# Side-chain changes in a nanobody against a YchJ-like protein

The starting design was a 114-residue nanobody that set its CDR3 against an aromatic patch of the target, with CDR1, CDR2 and several framework residues also making contact. The target was the YchJ-like middle NTF2-like domain-containing protein of a BD1-7 clade bacterium.

Target sequence: MTQSTDQIPCPCHSGQHYPACCGQYHNHSAIPQTAEALMRSRYSAYALGYQMPETCADYLLETSNTPSSERMSLIEYMKQHRWIGLVIIDTSAINADSENAMVEFCALSTPATSYNNQNTNQQLPNQQHERSQFIRRDGRWIYSNGEALKDISFERNALCWCGSGKKYKKCHAL

Starting nanobody: QVQLQESGGGLVQAGGSLRLSCAASGSILSNLAVGWYRQAPGKQREFVAISYGNVRTYAGSVKGRFTISRDNAKNTVYLQMNSLEPEDTAVYYCNVFLGFQFYWGQGTQVTVSA

A model of the two together, with the target as the first chain:
Amino acid sequence: MTQSTDQIPCPCHSGQHYPACCGQYHNHSAIPQTAEALMRSRYSAYALGYQMPETCADYLLETSNTPSSERMSLIEYMKQHRWIGLVIIDTSAINADSENAMVEFCALSTPATSYNNQNTNQQLPNQQHERSQFIRRDGRWIYSNGEALKDISFERNALCWCGSGKKYKKCHAL
Amino acid sequence: QVQLQESGGGLVQAGGSLRLSCAASGSILSNLAVGWYRQAPGKQREFVAISYGNVRTYAGSVKGRFTISRDNAKNTVYLQMNSLEPEDTAVYYCNVFLGFQFYWGQGTQVTVSA
Repeated sequence: MTQSTDQIPCPCHSGQHYPACCGQYHNHSAIPQTAEALMRSRYSAYALGYQMPETCADYLLETSNTPSSERMSLIEYMKQHRWIGLVIIDTSAINADSENAMVEFCALSTPATSYNNQNTNQQLPNQQHERSQFIRRDGRWIYSNGEALKDISFERNALCWCGSGKKYKKCHAL
Repeated sequence: QVQLQESGGGLVQAGGSLRLSCAASGSILSNLAVGWYRQAPGKQREFVAISYGNVRTYAGSVKGRFTISRDNAKNTVYLQMNSLEPEDTAVYYCNVFLGFQFYWGQGTQVTVSA
């Protein structure tokens, strides 16, 4: 059995390898203790869903109010997309409410057809910039709802959204 | 919470055309994935088309016959269906992807007679 996911940096760009980061949530050896950890784990499931569609779809269903009838739609969706970056913008620790939390993030993606094409013209990825709300129910964080926000202009001298550790201008800036 | 309502379904003869509409409450931003799926009796819901940024992707069975588009000013997504075949008979659902979760409409029935 190939262990490609056992050898990768976590897709959520925490700086840890997948098994020690989001993988522990996907295999149920741990439960996310913060809304941010839940959000990162859900993003990682989308990013790995083309490789592990059944496991990732099941994780996404169990960490939201999404009915099980959407399982195949999630699997088909994950086949069409490659999630290639994540930036956490604000986790808002301004209230001590242990039952509600907000995470603002920008996730970056490209169509699966473009991802597999080595002759691409280096077009900018699509952004999903959101302010998302999470609620704590029965000891677990779950995704509640979100607000779509406008695309971000990334600073050329800031770290790139891809998690490489390089400045944006030396990595994915056009 | 975003809500979606499909319209434009009906009965059509093979070779005909229909245009489905999906009206959304709230704003549909150009960067959201918006799509169409369908479900025939006794089958699972299947992908038809998705619009994501300036990319549009189609299931192989409908490529060349169906076109997805959107009008952000009217907060509406469309599916133009040409050269319809009996195999296209299904309930058609639109959806939007937000918060890493799908939001679905109630569906509209499309029936293609031989």

All structures and binding effects described here were predicted by computation, and none was observed in an experiment. Numbering is sequential along each chain and follows no antibody scheme.

At the outset, the binder's Phe97 and Phe100 both lay against target Tyr46 and Trp83. Binder Asn31 reached target Asp151, binder Tyr52 rested on target His81, and the framework leaned on the helix carrying target Glu70, Met72 and Ser73.

## CDR3 and the aromatic patch

The first mutant, with proline in place of Phe97 and tyrosine in place of Leu98, was predicted to destabilize the complex. Phe97 had touched target Tyr46, Tyr77, Trp83 and Gln128, and Leu98 target Glu130, Gly146 and Ala148. The mutant could not be placed reliably, and the two effects could not be separated.

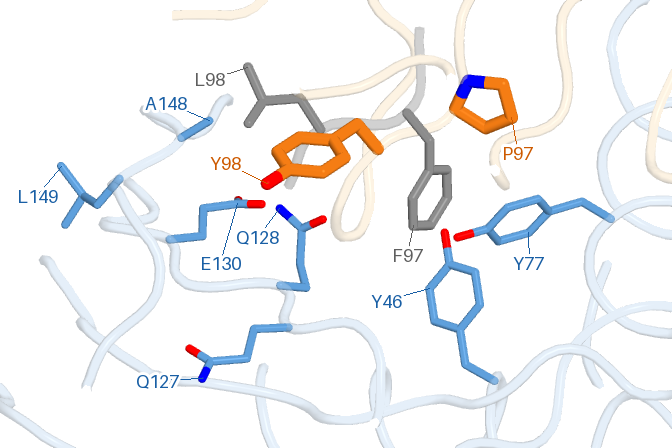
Proline in place of Phe97 and tyrosine in place of Leu98, with old side chains gray, new ones orange and target residues, including Tyr46, Tyr77 and Glu130, blue. Each close-up shows one of several predicted models, with close polar atoms joined by dashes; only those that persist from model to model count as bonds in the text.

Tryptophan in place of Phe97, alone, was also disfavored by the calculation. No dependable binding geometry emerged, though the larger ring may have fitted poorly among the target's aromatics.

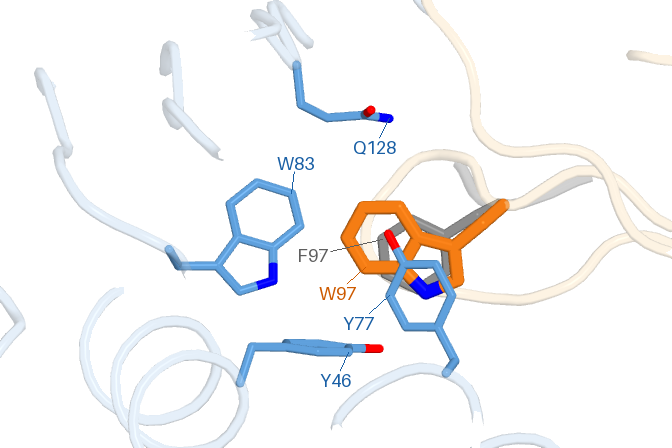
Tryptophan in place of Phe97, with target Tyr46, Tyr77, Trp83 and Gln128.

The calculation disfavored tryptophan in place of Phe102 paired with glycine in place of Tyr103. Phe102 had rested on target Ser73, Leu74 and Tyr77, while Tyr103 only grazed the stretch from target Tyr143 to Gly146. The mutant's placement was too uncertain to explain the loss, and the starting design remained the running best.

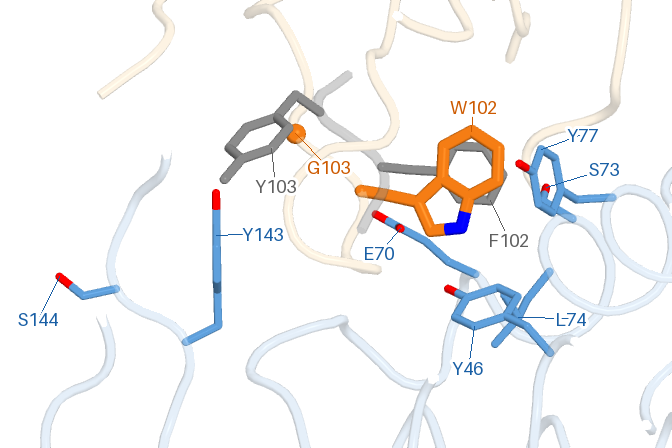
Tryptophan in place of Phe102 and glycine in place of Tyr103, with target Ser73, Leu74, Tyr77 and Tyr143.

Serine in place of Val55, glutamate in place of Phe100 and arginine in place of Gln101 were together predicted to stabilize the complex, and all three entered the running best. Phe100 had hydrogen-bonded to target Arg42 and Tyr46 through its backbone. Glu100 formed a salt bridge with that arginine, hydrogen-bonded to the tyrosine and lay against target Tyr143, while its backbone bonded to target Thr66. This pairing plausibly outweighed the nearby like charge of target Glu130.

Ser55 kept the valine's contact with target Pro111, whereas Arg101 gave up the glutamine's contact with target Tyr143 and found no lasting partner. Elsewhere, binder Asn31 lost its hydrogen bonds. This mutant alone could not show which change mattered.

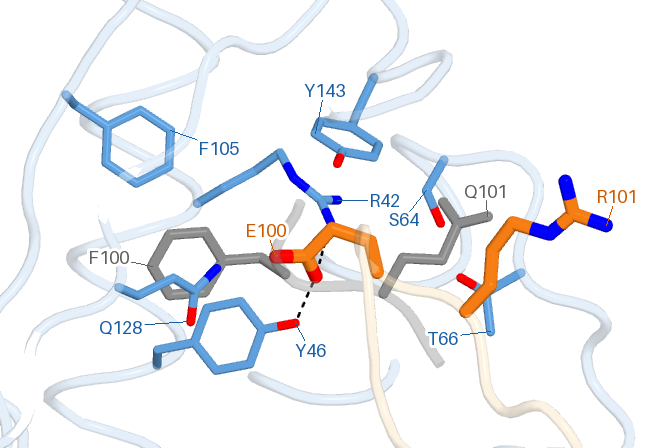
Glutamate in place of Phe100 and arginine in place of Gln101, with target Arg42, Tyr46, Thr66 and Tyr143.

Serine in place of Phe97 left predicted stability about the same and was not kept. The ring had been lying against target Tyr46, Leu74 and Tyr77, and serine merely brushed the last of these. Either that packing contributed little here, or adjustments at binder Glu100 compensated: it gained a hydrogen bond to target Thr66 and no longer sat close to target Glu130.

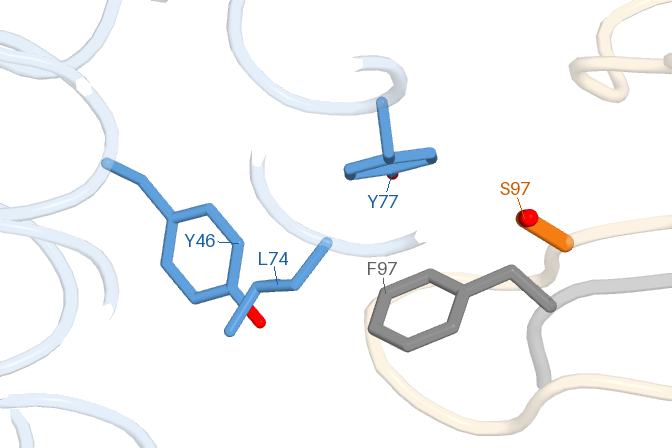
Serine in place of Phe97, with target Tyr46, Leu74 and Tyr77.

A mutant with phenylalanine in place of Leu29 and lysine in place of Glu100 was predicted to destabilize the complex. Leu29 had only skimmed target Ala148, and Phe29 made no persistent contact. Lys100 hydrogen-bonded to target Gln128 and still touched target Tyr143, but the salt bridge was gone. Reversing the charge near target Arg42 was the likelier cause, although it was not tested alone.

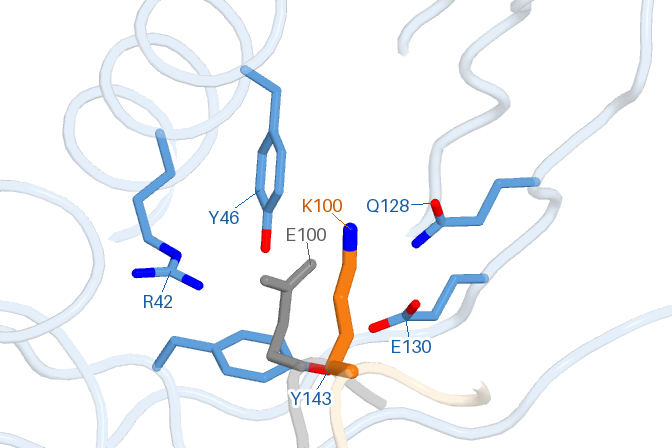
Lysine in place of Glu100, with target Arg42, Gln128, Glu130 and Tyr143.

Restoring phenylalanine in place of Glu100 was strongly disfavored by the calculation, and no trustworthy arrangement was found. Because binder Ser55 and Arg101 stayed, this isolated the value of glutamate in that background, probably reflecting a charge pairing with target Arg42 that a ring could not supply.

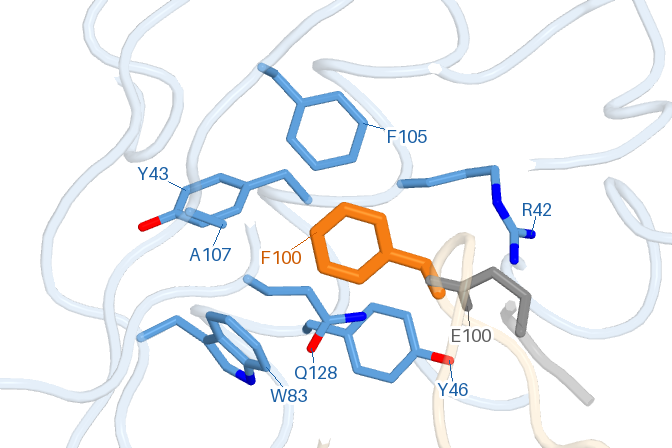
Phenylalanine in place of Glu100, with target Arg42, Tyr43, Tyr46 and Trp83.

Proline in place of Phe97, now on its own, was predicted to destabilize the complex greatly. The binding mode was unresolved. Since serine had been tolerated, losing the ring seemed an insufficient reason. Proline restricts the backbone and lacks an amide hydrogen, so it may have distorted CDR3.

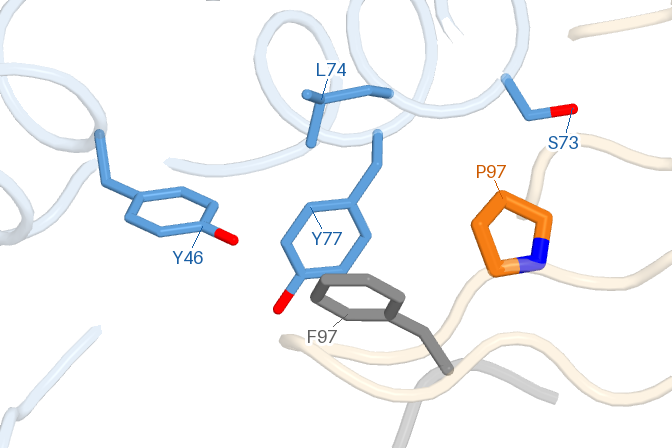
Proline in place of Phe97, with target Tyr46, Ser73, Leu74 and Tyr77.

## The CDR1 edge

Arginine in place of Asn31 was strongly favored by the calculation and joined the running best. The asparagine had by then been making only glancing contact with target Gln127 and Asp151. Arginine formed a salt bridge with that aspartate, suggesting that its extra reach and positive charge suited this acidic loop position.

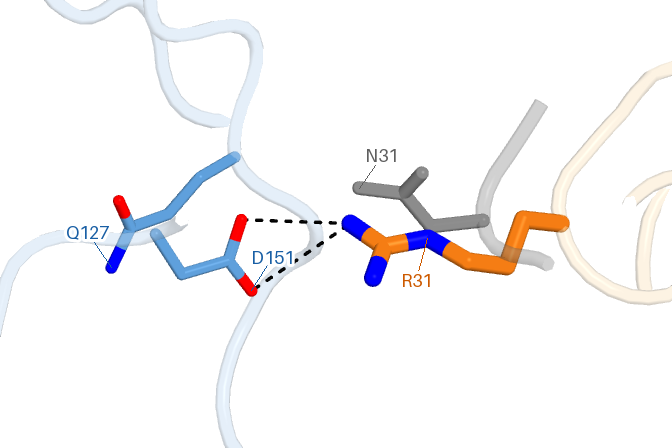
Arginine in place of Asn31, with target Gln127 and Asp151.

## CDR2 and CDR3 along the target's helices and strands

Tyrosine in place of Asn54 with serine in place of Asn95 was predicted to destabilize the complex markedly. Asn54 had scarcely reached target Pro111 and Thr113, and the tyrosine settled against target Gln123 instead. Ser95 lost the asparagine's hydrogen bond to target Ser73. Despite some new packing elsewhere, binder Tyr52 and Thr57 also lost hydrogen bonds, to target Asn126 and Gln80 respectively. The interface appeared to have shifted, and neither change could be singled out.

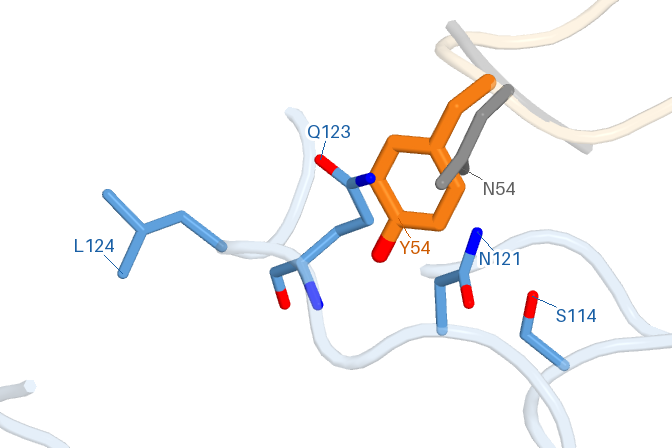
Tyrosine in place of Asn54, with the old binder laid onto the new pose, beside target Ser114, Asn121, Gln123 and Leu124.

The calculation heavily disfavored isoleucine in place of Glu100 and gave no reliable placement. Like phenylalanine and lysine, isoleucine offered no negative charge to target Arg42, a likely common weakness.

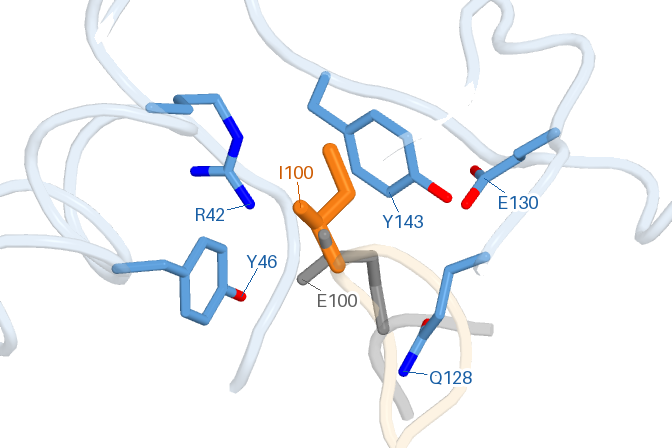
Isoleucine in place of Glu100, with target Arg42, Tyr46 and Tyr143.

Phenylalanine in place of both Tyr52 and Asn54 made no clear difference to the prediction and was not carried forward. Phe52 retained packing with target Gln80, His81 and Pro111 but lost the tyrosine's hydrogen bonds to target Ser109 and Asn126. Phe54, like the asparagine, hardly met the target. The ring at binder position 52 therefore seemed more important than its hydroxyl.

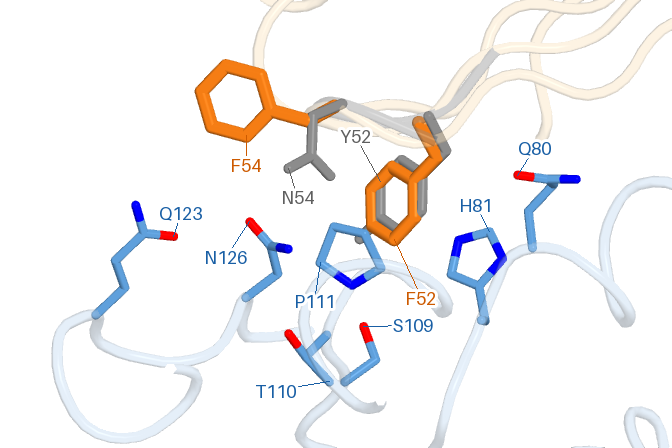
Phenylalanine in place of Tyr52 and Asn54, with target Gln80, His81, Pro111, Gln123 and Asn126.

Aspartate in place of Asn54 and asparagine in place of Thr57 were predicted to stabilize the complex, and both passed into the running best. Where Asn54 had made only faint contact, Asp54 lay against target Thr113 and hydrogen-bonded to the backbone and side chain of target Ser114, as suits a carboxylate. Asn57 exchanged the threonine's hydrogen bond to target Gln80 for one to target Glu76. The gain could be credited only to the pair.

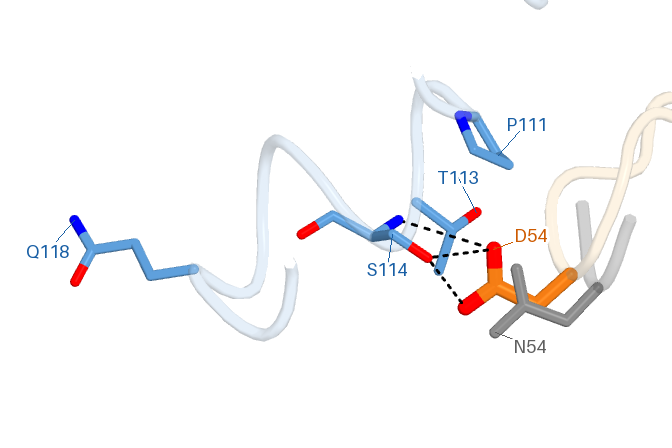
Aspartate in place of Asn54, with target Pro111, Thr113, Ser114 and Gln118.

Valine in place of Ile50, phenylalanine in place of Ser55 and glycine in place of Phe97 were, as a set, sharply disfavored by the calculation. Ile50 had contacted target Glu76 and Gln80, and Ser55 had hydrogen-bonded to that glutamine. Crowding in CDR2 or a looser CDR3 backbone was conceivable, but without a credible structure the cause stayed open.

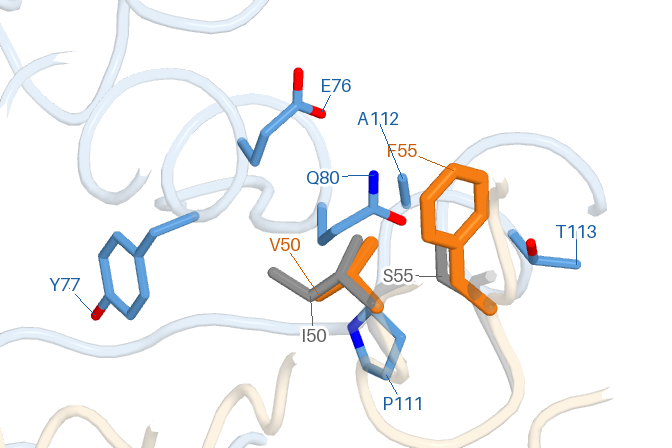
Valine in place of Ile50 and phenylalanine in place of Ser55, with the mutant laid onto the earlier design's pose, beside target Glu76, Gln80 and Pro111.

A large destabilization was predicted for glutamine in place of Tyr52. The tyrosine had spanned target Gln80, His81, Ser109 to Pro111 and Asn126, whereas glutamine touched and hydrogen-bonded to the histidine alone. Binder Arg31 and Asp54 lost contacts too. Given the tolerance for phenylalanine, an aromatic ring here probably helped seat the surrounding loops.

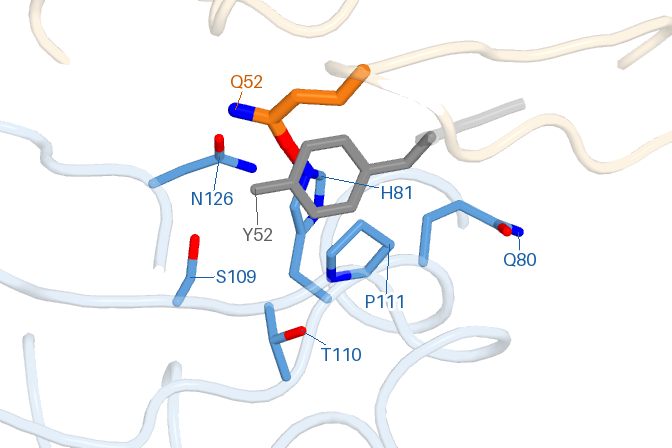
Glutamine in place of Tyr52, with target Gln80, His81, Ser109, Pro111 and Asn126.

Isoleucine in place of Asn95 with leucine in place of Phe97 was strongly disfavored by the calculation, and its position on the target was left undetermined. An isoleucine side chain could not keep the hydrogen bond to target Ser73. Both mutants that replaced binder Asn95 fared badly, but each carried a second change.

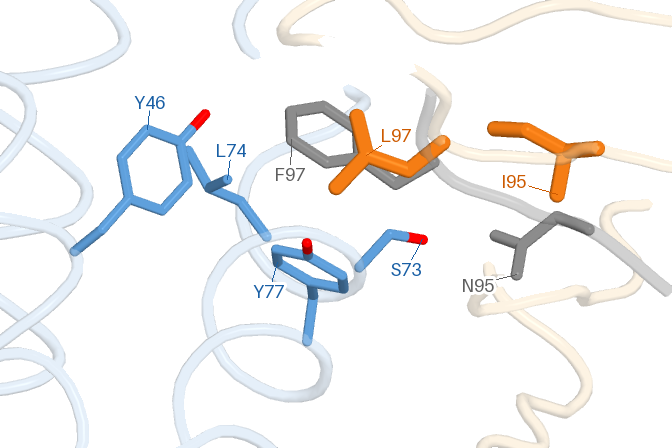
Isoleucine in place of Asn95 and leucine in place of Phe97, with target Tyr46, Ser73, Leu74 and Tyr77.

## The whole interface

The best design overall carried Arg31, Asp54, Ser55, Asn57, Glu100 and Arg101. The calculation strongly favored it over the start and modelled its interface with confidence.

Final nanobody: QVQLQESGGGLVQAGGSLRLSCAASGSILSRLAVGWYRQAPGKQREFVAISYGDSRNYAGSVKGRFTISRDNAKNTVYLQMNSLEPEDTAVYYCNVFLGERFYWGQGTQVTVSA

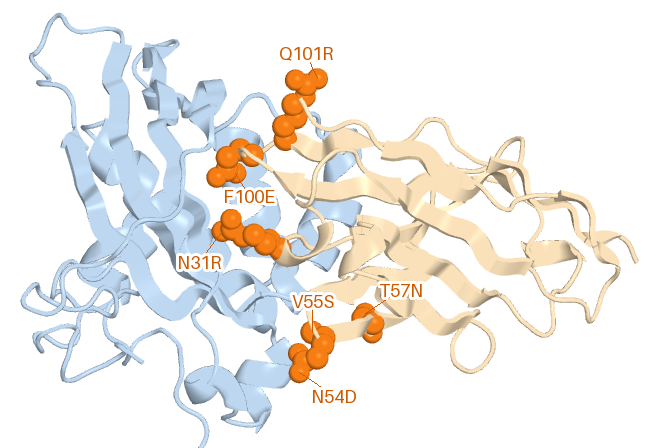
The final complex, with the target pale blue, the binder pale orange and the side chains that differ from the start as orange spheres.

The predictions most clearly favored two complementary charges on the binder: glutamate at 100 for target Arg42, and arginine at 31 for target Asp151. They also favored an aromatic ring at 52 against target Gln80, His81 and Pro111 and, as a pair, aspartate at 54 and asparagine at 57 for target Ser114 and Glu76. Less directly, they supported keeping Asn95 opposite target Ser73. Binder position 97 tolerated serine, although tryptophan was disfavored in the starting design. The changes to avoid, by these predictions, were proline at 97, glutamine at 52, and hydrophobic or probably also positive side chains at 100.